Engineering a nanobody against a DUF370 protein

The target is a DUF370 domain-containing protein from Eubacteriales. The site considered here spans helices, strands and loops, and mixes hydrophobic side chains with charged ones.

Target sequence: MYLHLGQDTILRTRDIVGIFDLDTATLSRHTRDFLSRAEKDGRVVNVTDELPKSFIVTAADPPMIYISQISAATLKKRSGMFGRR

Starting nanobody: QVQLQESGGGLVQAGGSLRLSCAASGRTSRVSTMGWYRQAPGKEREFVATINWRGGTNYADSVKGRFTISRDNAKNTVYLQMNSLKPEDTAVYYCAATKFSLSRLGSTDESAFDYWGQGTQVTVSS

Predicted starting complex, target first:
Amino acid sequence: MYLHLGQDTILRTRDIVGIFDLDTATLSRHTRDFLSRAEKDGRVVNVTDELPKSFIVTAADPPMIYISQISAATLKKRSGMFGRR
Amino acid sequence: QVQLQESGGGLVQAGGSLRLSCAASGRTSRVSTMGWYRQAPGKEREFVATINWRGGTNYADSVKGRFTISRDNAKNTVYLQMNSLKPEDTAVYYCAATKFSLSRLGSTDESAFDYWGQGTQVTVSS
């Protein structure tokens, strides 16, 4: 099963660890530090030029982070991860 | 690459109101956080308010309850509604903006802002 993140970007749902709302998840300093490190390490994929709404963490080691314009709620609904919070 | 243009400044009596506007133009496709700073004569520039692209706001304690920041993402414009103005609010008000970056999320530090307007004067007379 696949999840479309926008544009031509597709992930297997089994490779997804989590789908997060950027605004609310980044209230945590732990989350901000995690994302900052990923950005500095070149592990961030910007799916679109538009302002993002969500980030997706994958099962890769170290994790790849996808930044999507699609809301976390919509992506969770499409992926079957609805209600995990 | 991003230009910021402030408007709405002027002279107002204490207790009065003004609304500042700041329009962003140029390569605005990733402008994420916009905000206002102010500088009174002989003082360092200070934080007033910020708003992120999803509507989250932050205010300096000195303006909470009197000032309201809002934005129109479609127009890349931010507004500052200033009510119950006091003489100590007299300053040049600067619009600031930054492009989206995971490493700078949530910062109100002025070093996190890449783009600045030329400022608009607000003068509150007693």

All structures and outcomes described here are computational predictions, and none has been measured. Residues are numbered sequentially along each chain, not by an antibody scheme. The mutations lie in the nanobody's three binding loops, CDR1 to CDR3. Each variant is made from and compared with the parent sequence, the best design so far. The first parent is the starting nanobody, which cannot be placed reliably on the target.

The first variant combines V31L in CDR1 with R54G in CDR2 and scores below the parent sequence. It enlarges a hydrophobic side chain and removes a charged one, but neither design has a dependable pose to explain the decline.

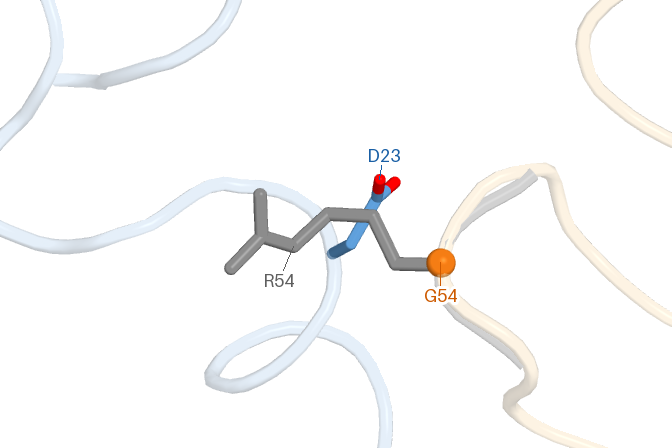
R54G near target D23, with the old binder laid onto the new pose; the old side chain is gray, the new one orange and target residues blue. Each close-up shows one of several predicted models, with close polar atoms joined by dashes; only those that persist from model to model count as bonds in the text.

R54H, in CDR2, scores about level with the parent sequence. The histidine rests against target D23, but this contact brings no overall advantage, and the mutation is not kept.

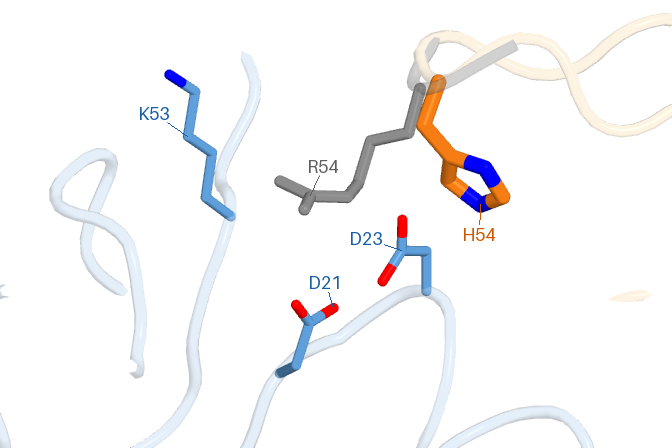
R54H with target D21, D23 and K53.

Pairing R30I in CDR1 with F100S in CDR3 weakens predicted binding. The nanobody gives up a positive charge and an aromatic ring. Its placement remains uncertain, and the two effects cannot be separated.

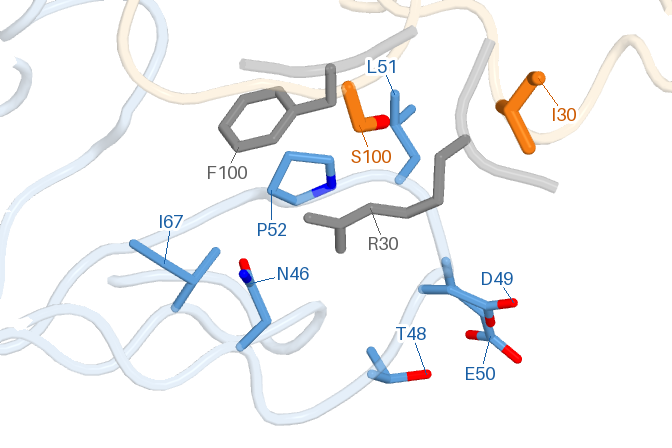
R30I and F100S with target residues including D49, E50, P52 and I67.

R54Y leaves predicted binding essentially unchanged. The tyrosine lies against target L22, D23 and K53 and hydrogen-bonds to the backbone of target P52. Plausible contacts alone do not make a better design, and the parent sequence keeps its arginine.

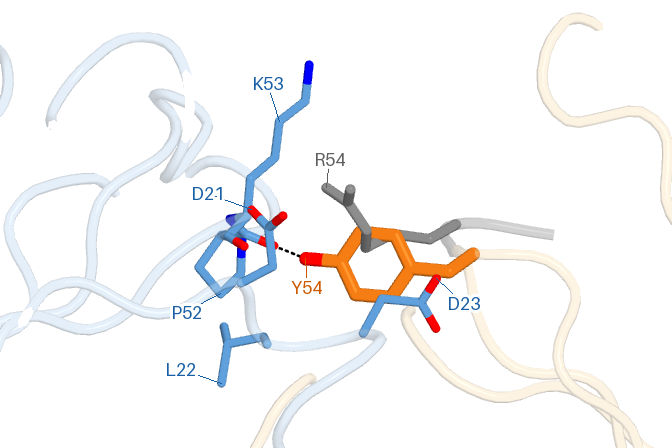
R54Y with target D21, L22, D23, P52 and K53.

A variant carrying R54E in CDR2 and S101L in CDR3 scores below the parent sequence. One mutation reverses a charge and the other replaces a small polar group with a hydrophobic one. There are no reliable contacts to show which matters.

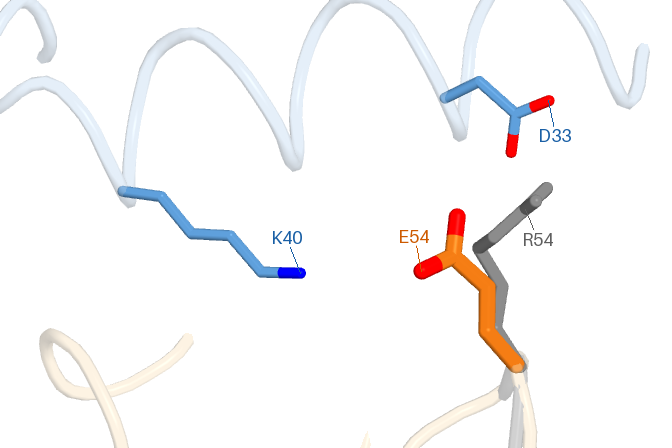
R54E with target D33 and K40, the old binder laid onto the new pose.

With L102N in CDR3, the nanobody is predicted to bind more weakly. Asparagine is close to leucine in size but polar, so hydrophobic character may matter here, although neither pose is certain enough to show why.

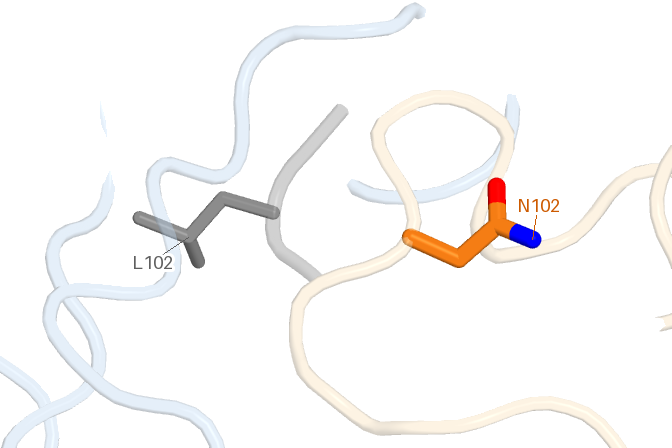
L102N, the old binder laid onto the new pose, with no target residue close enough to draw.

F100W, in the same loop, also scores below the parent sequence. Tryptophan preserves aromatic character, so its greater bulk or different shape may be responsible. The pose is still unresolved, and the starting nanobody remains the parent.

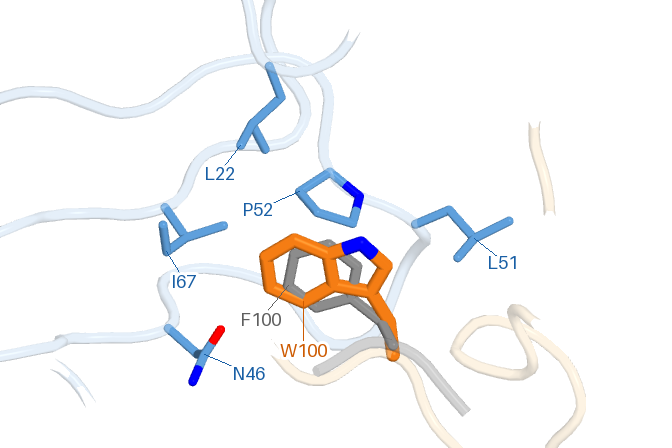
F100W with target L22, N46, L51, P52 and I67.

Together, N52R and G56N in CDR2 score above the parent sequence. Where the parent had no settled pose, binder R52 now hydrogen-bonds to target T26, while binder N56 only grazes target D23 and L27. Arginine's reach and hydrogen-bond donors may help anchor the loop on this helical patch, though this variant does not separate the two mutations. Both are carried forward.

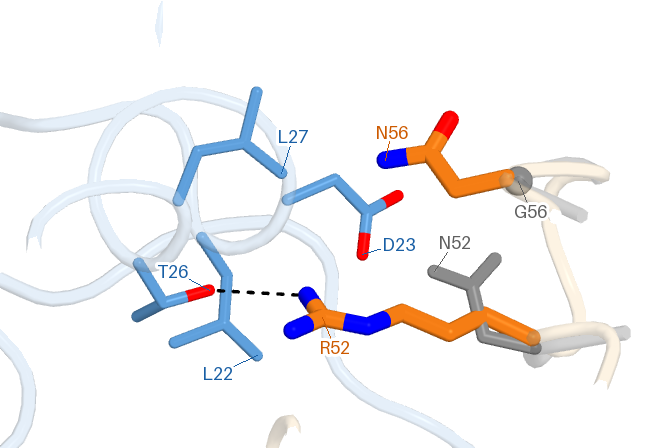
N52R and G56N with target L22, D23, T26 and L27.

Adding N58E in CDR2 with R104K and L105Y in CDR3 gives a variant predicted to bind far more tightly. Binder E58 meets target L27, whereas the asparagine had no stable partner. Position 104 makes no lasting contact before or after. Binder L105 lay against target L22 and T26; the tyrosine keeps L22 and both touches and hydrogen-bonds to target D23. A ring tipped with a hydroxyl seems well suited to neighboring hydrophobic and acidic residues.

The interface also shifts elsewhere. Binder R52 settles against target D23 and binder S103 against target S36, while binder W53 leaves target L22 and P52 for K53. The gain belongs to the three mutations as a group, and all enter the parent sequence.

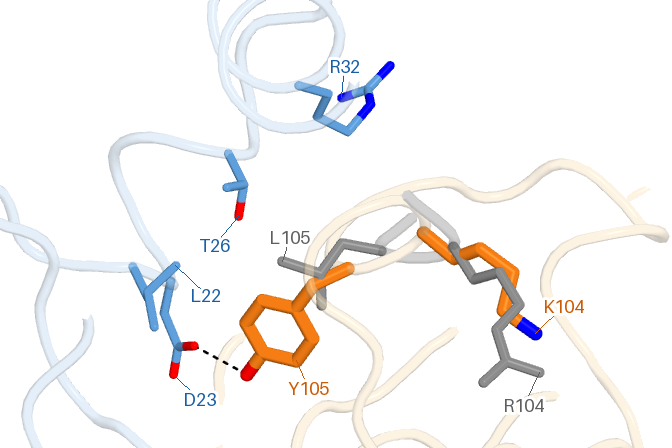
L105Y and R104K with target L22, D23, T26 and R32.

Y105I scores below this new parent sequence. Isoleucine contacts target L22 and T26, much as leucine did, and cannot supply the hydrogen bond to target D23. Binder R52 loses its packing against that aspartate, binder W53 returns from target K53 to P52, and binder F100 picks up target I67. The partial reversal suggests that the tyrosine helps organize contacts beyond its own.

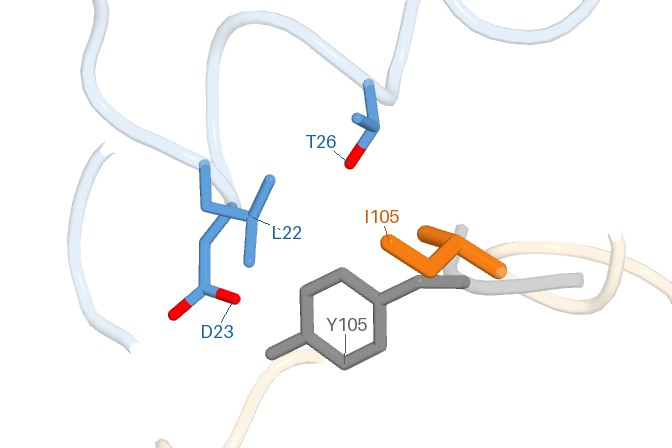
Y105I with target L22, D23 and T26.

When R30D in CDR1 accompanies Y105N in CDR3, predicted binding is far weaker. In the parent, binder R30 lies along target D49 and E50 and hydrogen-bonds to their backbone. Aspartate may be repelled by this acidic loop, while asparagine at 105 lacks the tyrosine's ring and reach. Either could contribute, and the variant has no reliable pose.

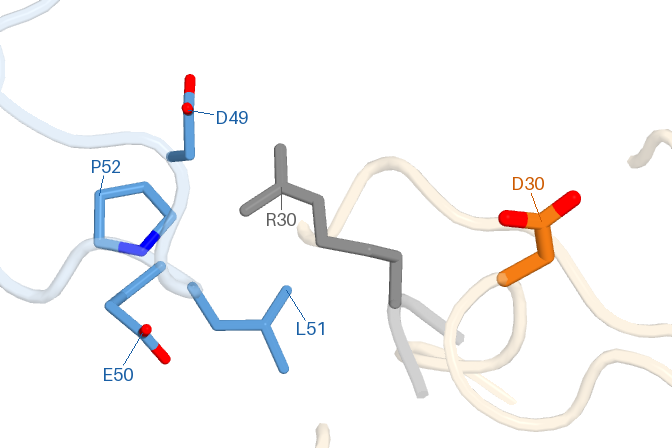
R30D with target D49, E50, L51 and P52, the variant laid onto the earlier design's pose.

K99E, in CDR3, scores above the parent sequence and is carried forward. Neither lysine nor glutamate touches the target consistently, so contacts do not explain the gain. An effect on loop shape or overall charge is possible.

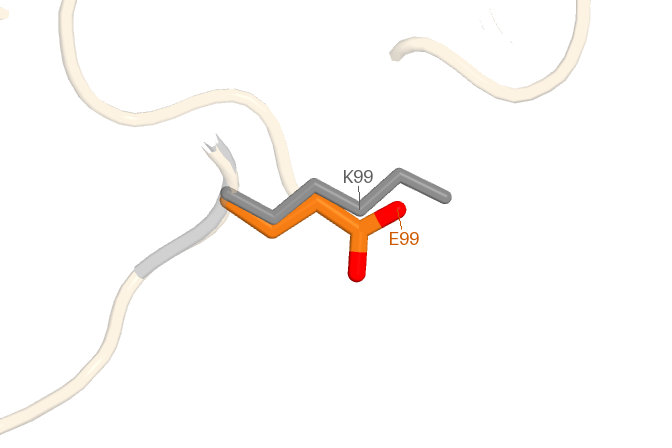
K99E, with no target residue close enough to draw.

The combination of R30F in CDR1 and L102F in CDR3 scores far below the parent sequence. Binder F30 loses the arginine's backbone hydrogen bonds and only brushes target D49 and L51. Binder F102 keeps the leucine's contacts with target L35, E39, V44 and I67, adds target L22, F55 and I65, and hydrogen-bonds through its backbone to E39.

Elsewhere, binder R54 gains a salt bridge to target D23, but binder R52, E58 and S103 lose their packing against target D23, L27 and S36, respectively. Fuller contact with one hydrophobic patch apparently cannot offset these losses, though neither mutation can be blamed alone.

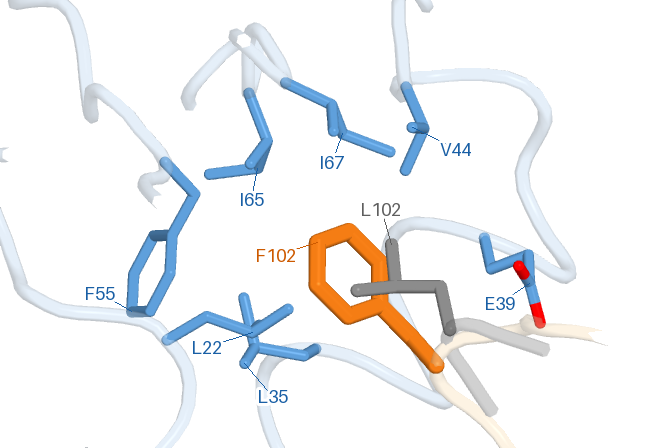
L102F with target L22, L35, E39, V44, F55, I65 and I67.

R54Y in CDR2, made with L102G and Y105F in CDR3, is predicted to weaken binding greatly. In the parent, binder R54 forms a salt bridge with target D21 and a hydrogen bond to the backbone of target K53. The variant removes that positive charge, the hydrophobic side chain at 102 and the hydroxyl at 105, and it can no longer be placed with confidence. R54Y made little difference earlier, but that result need not hold in a different parent sequence.

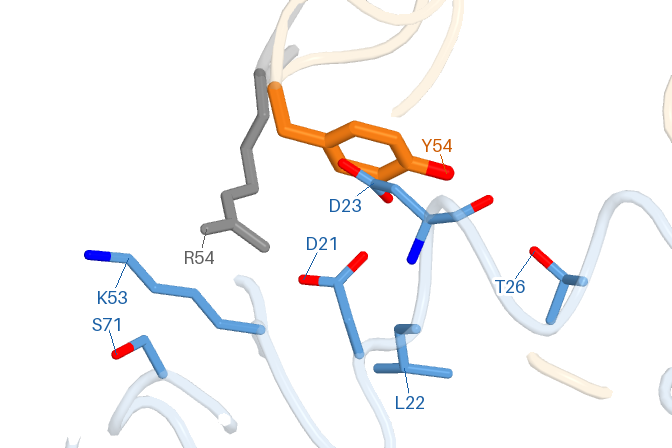
R54Y with target residues including D21, D23 and K53, the variant laid onto the earlier design's pose.

S32F, in CDR1, scores far below the parent sequence. The serine makes only glancing contact with target L51, and the variant has no dependable pose. A light contact need not mean spare room: the large ring may crowd the interface or distort the loop.

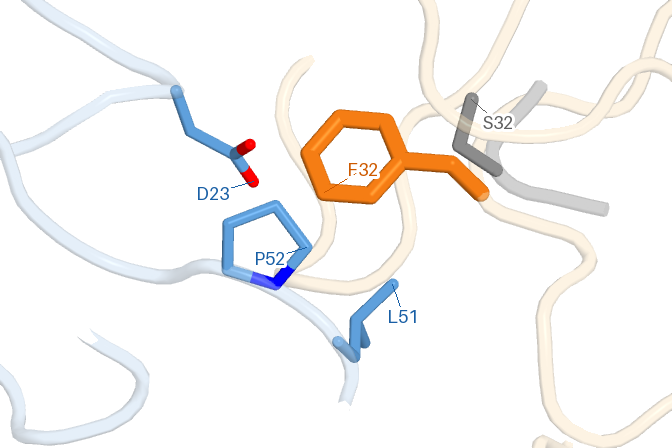
S32F with target D23, L51 and P52.

R52N restores the starting residue in CDR2, and predicted binding becomes far weaker. The arginine formed a salt bridge with target D23 and hydrogen-bonded to its backbone and to target T26, whereas asparagine scarcely reaches D23. Binder W53 moves from target K53 to P52, and binder E58 loses target L27. A new salt bridge from binder R54 to target D23 does not compensate. This single mutation isolates the importance of R52 in the current parent sequence.

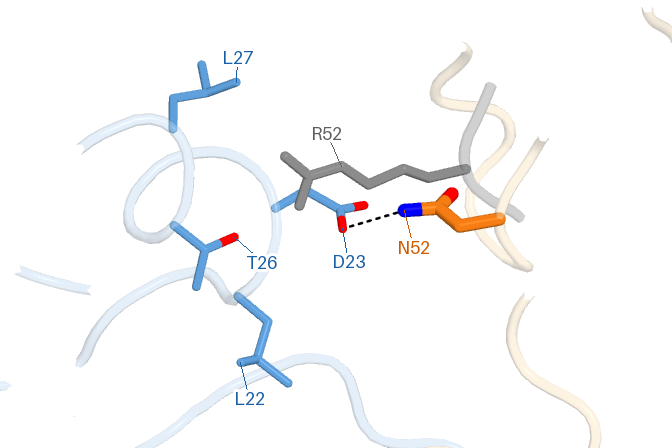
R52N with target L22, D23, T26 and L27.

With F100L in CDR3, the nanobody scores far below the parent sequence. The phenylalanine sat against target L22 and P52, while the leucine variant cannot be positioned reliably. Since tryptophan also fared worse in the starting nanobody, this position seems to need phenylalanine's particular size and shape as well as its hydrophobicity.

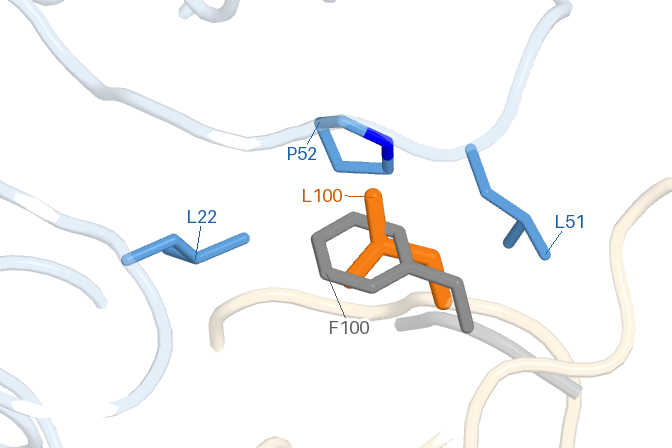
F100L with target L22, L51 and P52.

The best design overall is the parent sequence established by K99E. It carries N52R, G56N, N58E, K99E, R104K and L105Y, scores far above the starting nanobody and has a confidently predicted interface.

Final sequence: QVQLQESGGGLVQAGGSLRLSCAASGRTSRVSTMGWYRQAPGKEREFVATIRWRGNTEYADSVKGRFTISRDNAKNTVYLQMNSLKPEDTAVYYCAATEFSLSKYGSTDESAFDYWGQGTQVTVSS

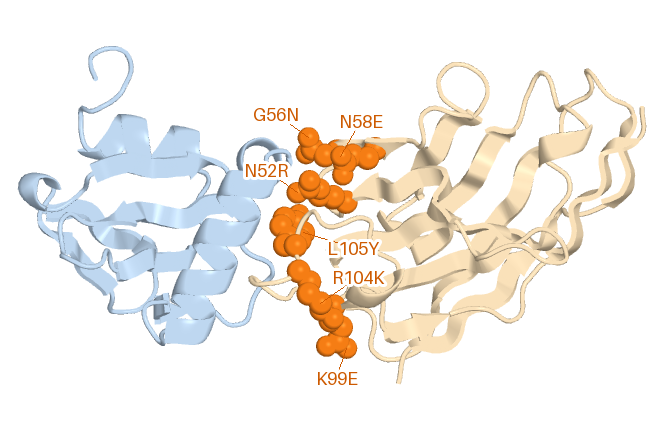
The final complex, with the target pale blue, the binder pale orange and side chains that differ from the start as orange spheres.

Against this target, the predictions favor arginines facing the acidic patches: binder R52 at target D23 and nearby T26, binder R54 at target D21, and binder R30 at the backbone of target D49 and E50. The evidence is strongest for R52, since R30 was changed only alongside other residues and R54 was replaceable in the starting nanobody. In CDR3, they favor phenylalanine at 100 against target L22 and P52, leucine at 102 against target L35, V44 and I67, and tyrosine at 105 spanning target L22 and D23. Binder W53, N56, E58 and S103 complete the modelled interface, and glutamate is preferred to lysine at 99 despite making no steady contact.

The predictions disfavor a bulky ring at binder position 32, a short side chain such as asparagine at 52, leucine or tryptophan at 100, a polar replacement at 102 and an aliphatic one at 105. They also caution against adding contacts in one patch while giving up hydrogen bonds and packing elsewhere.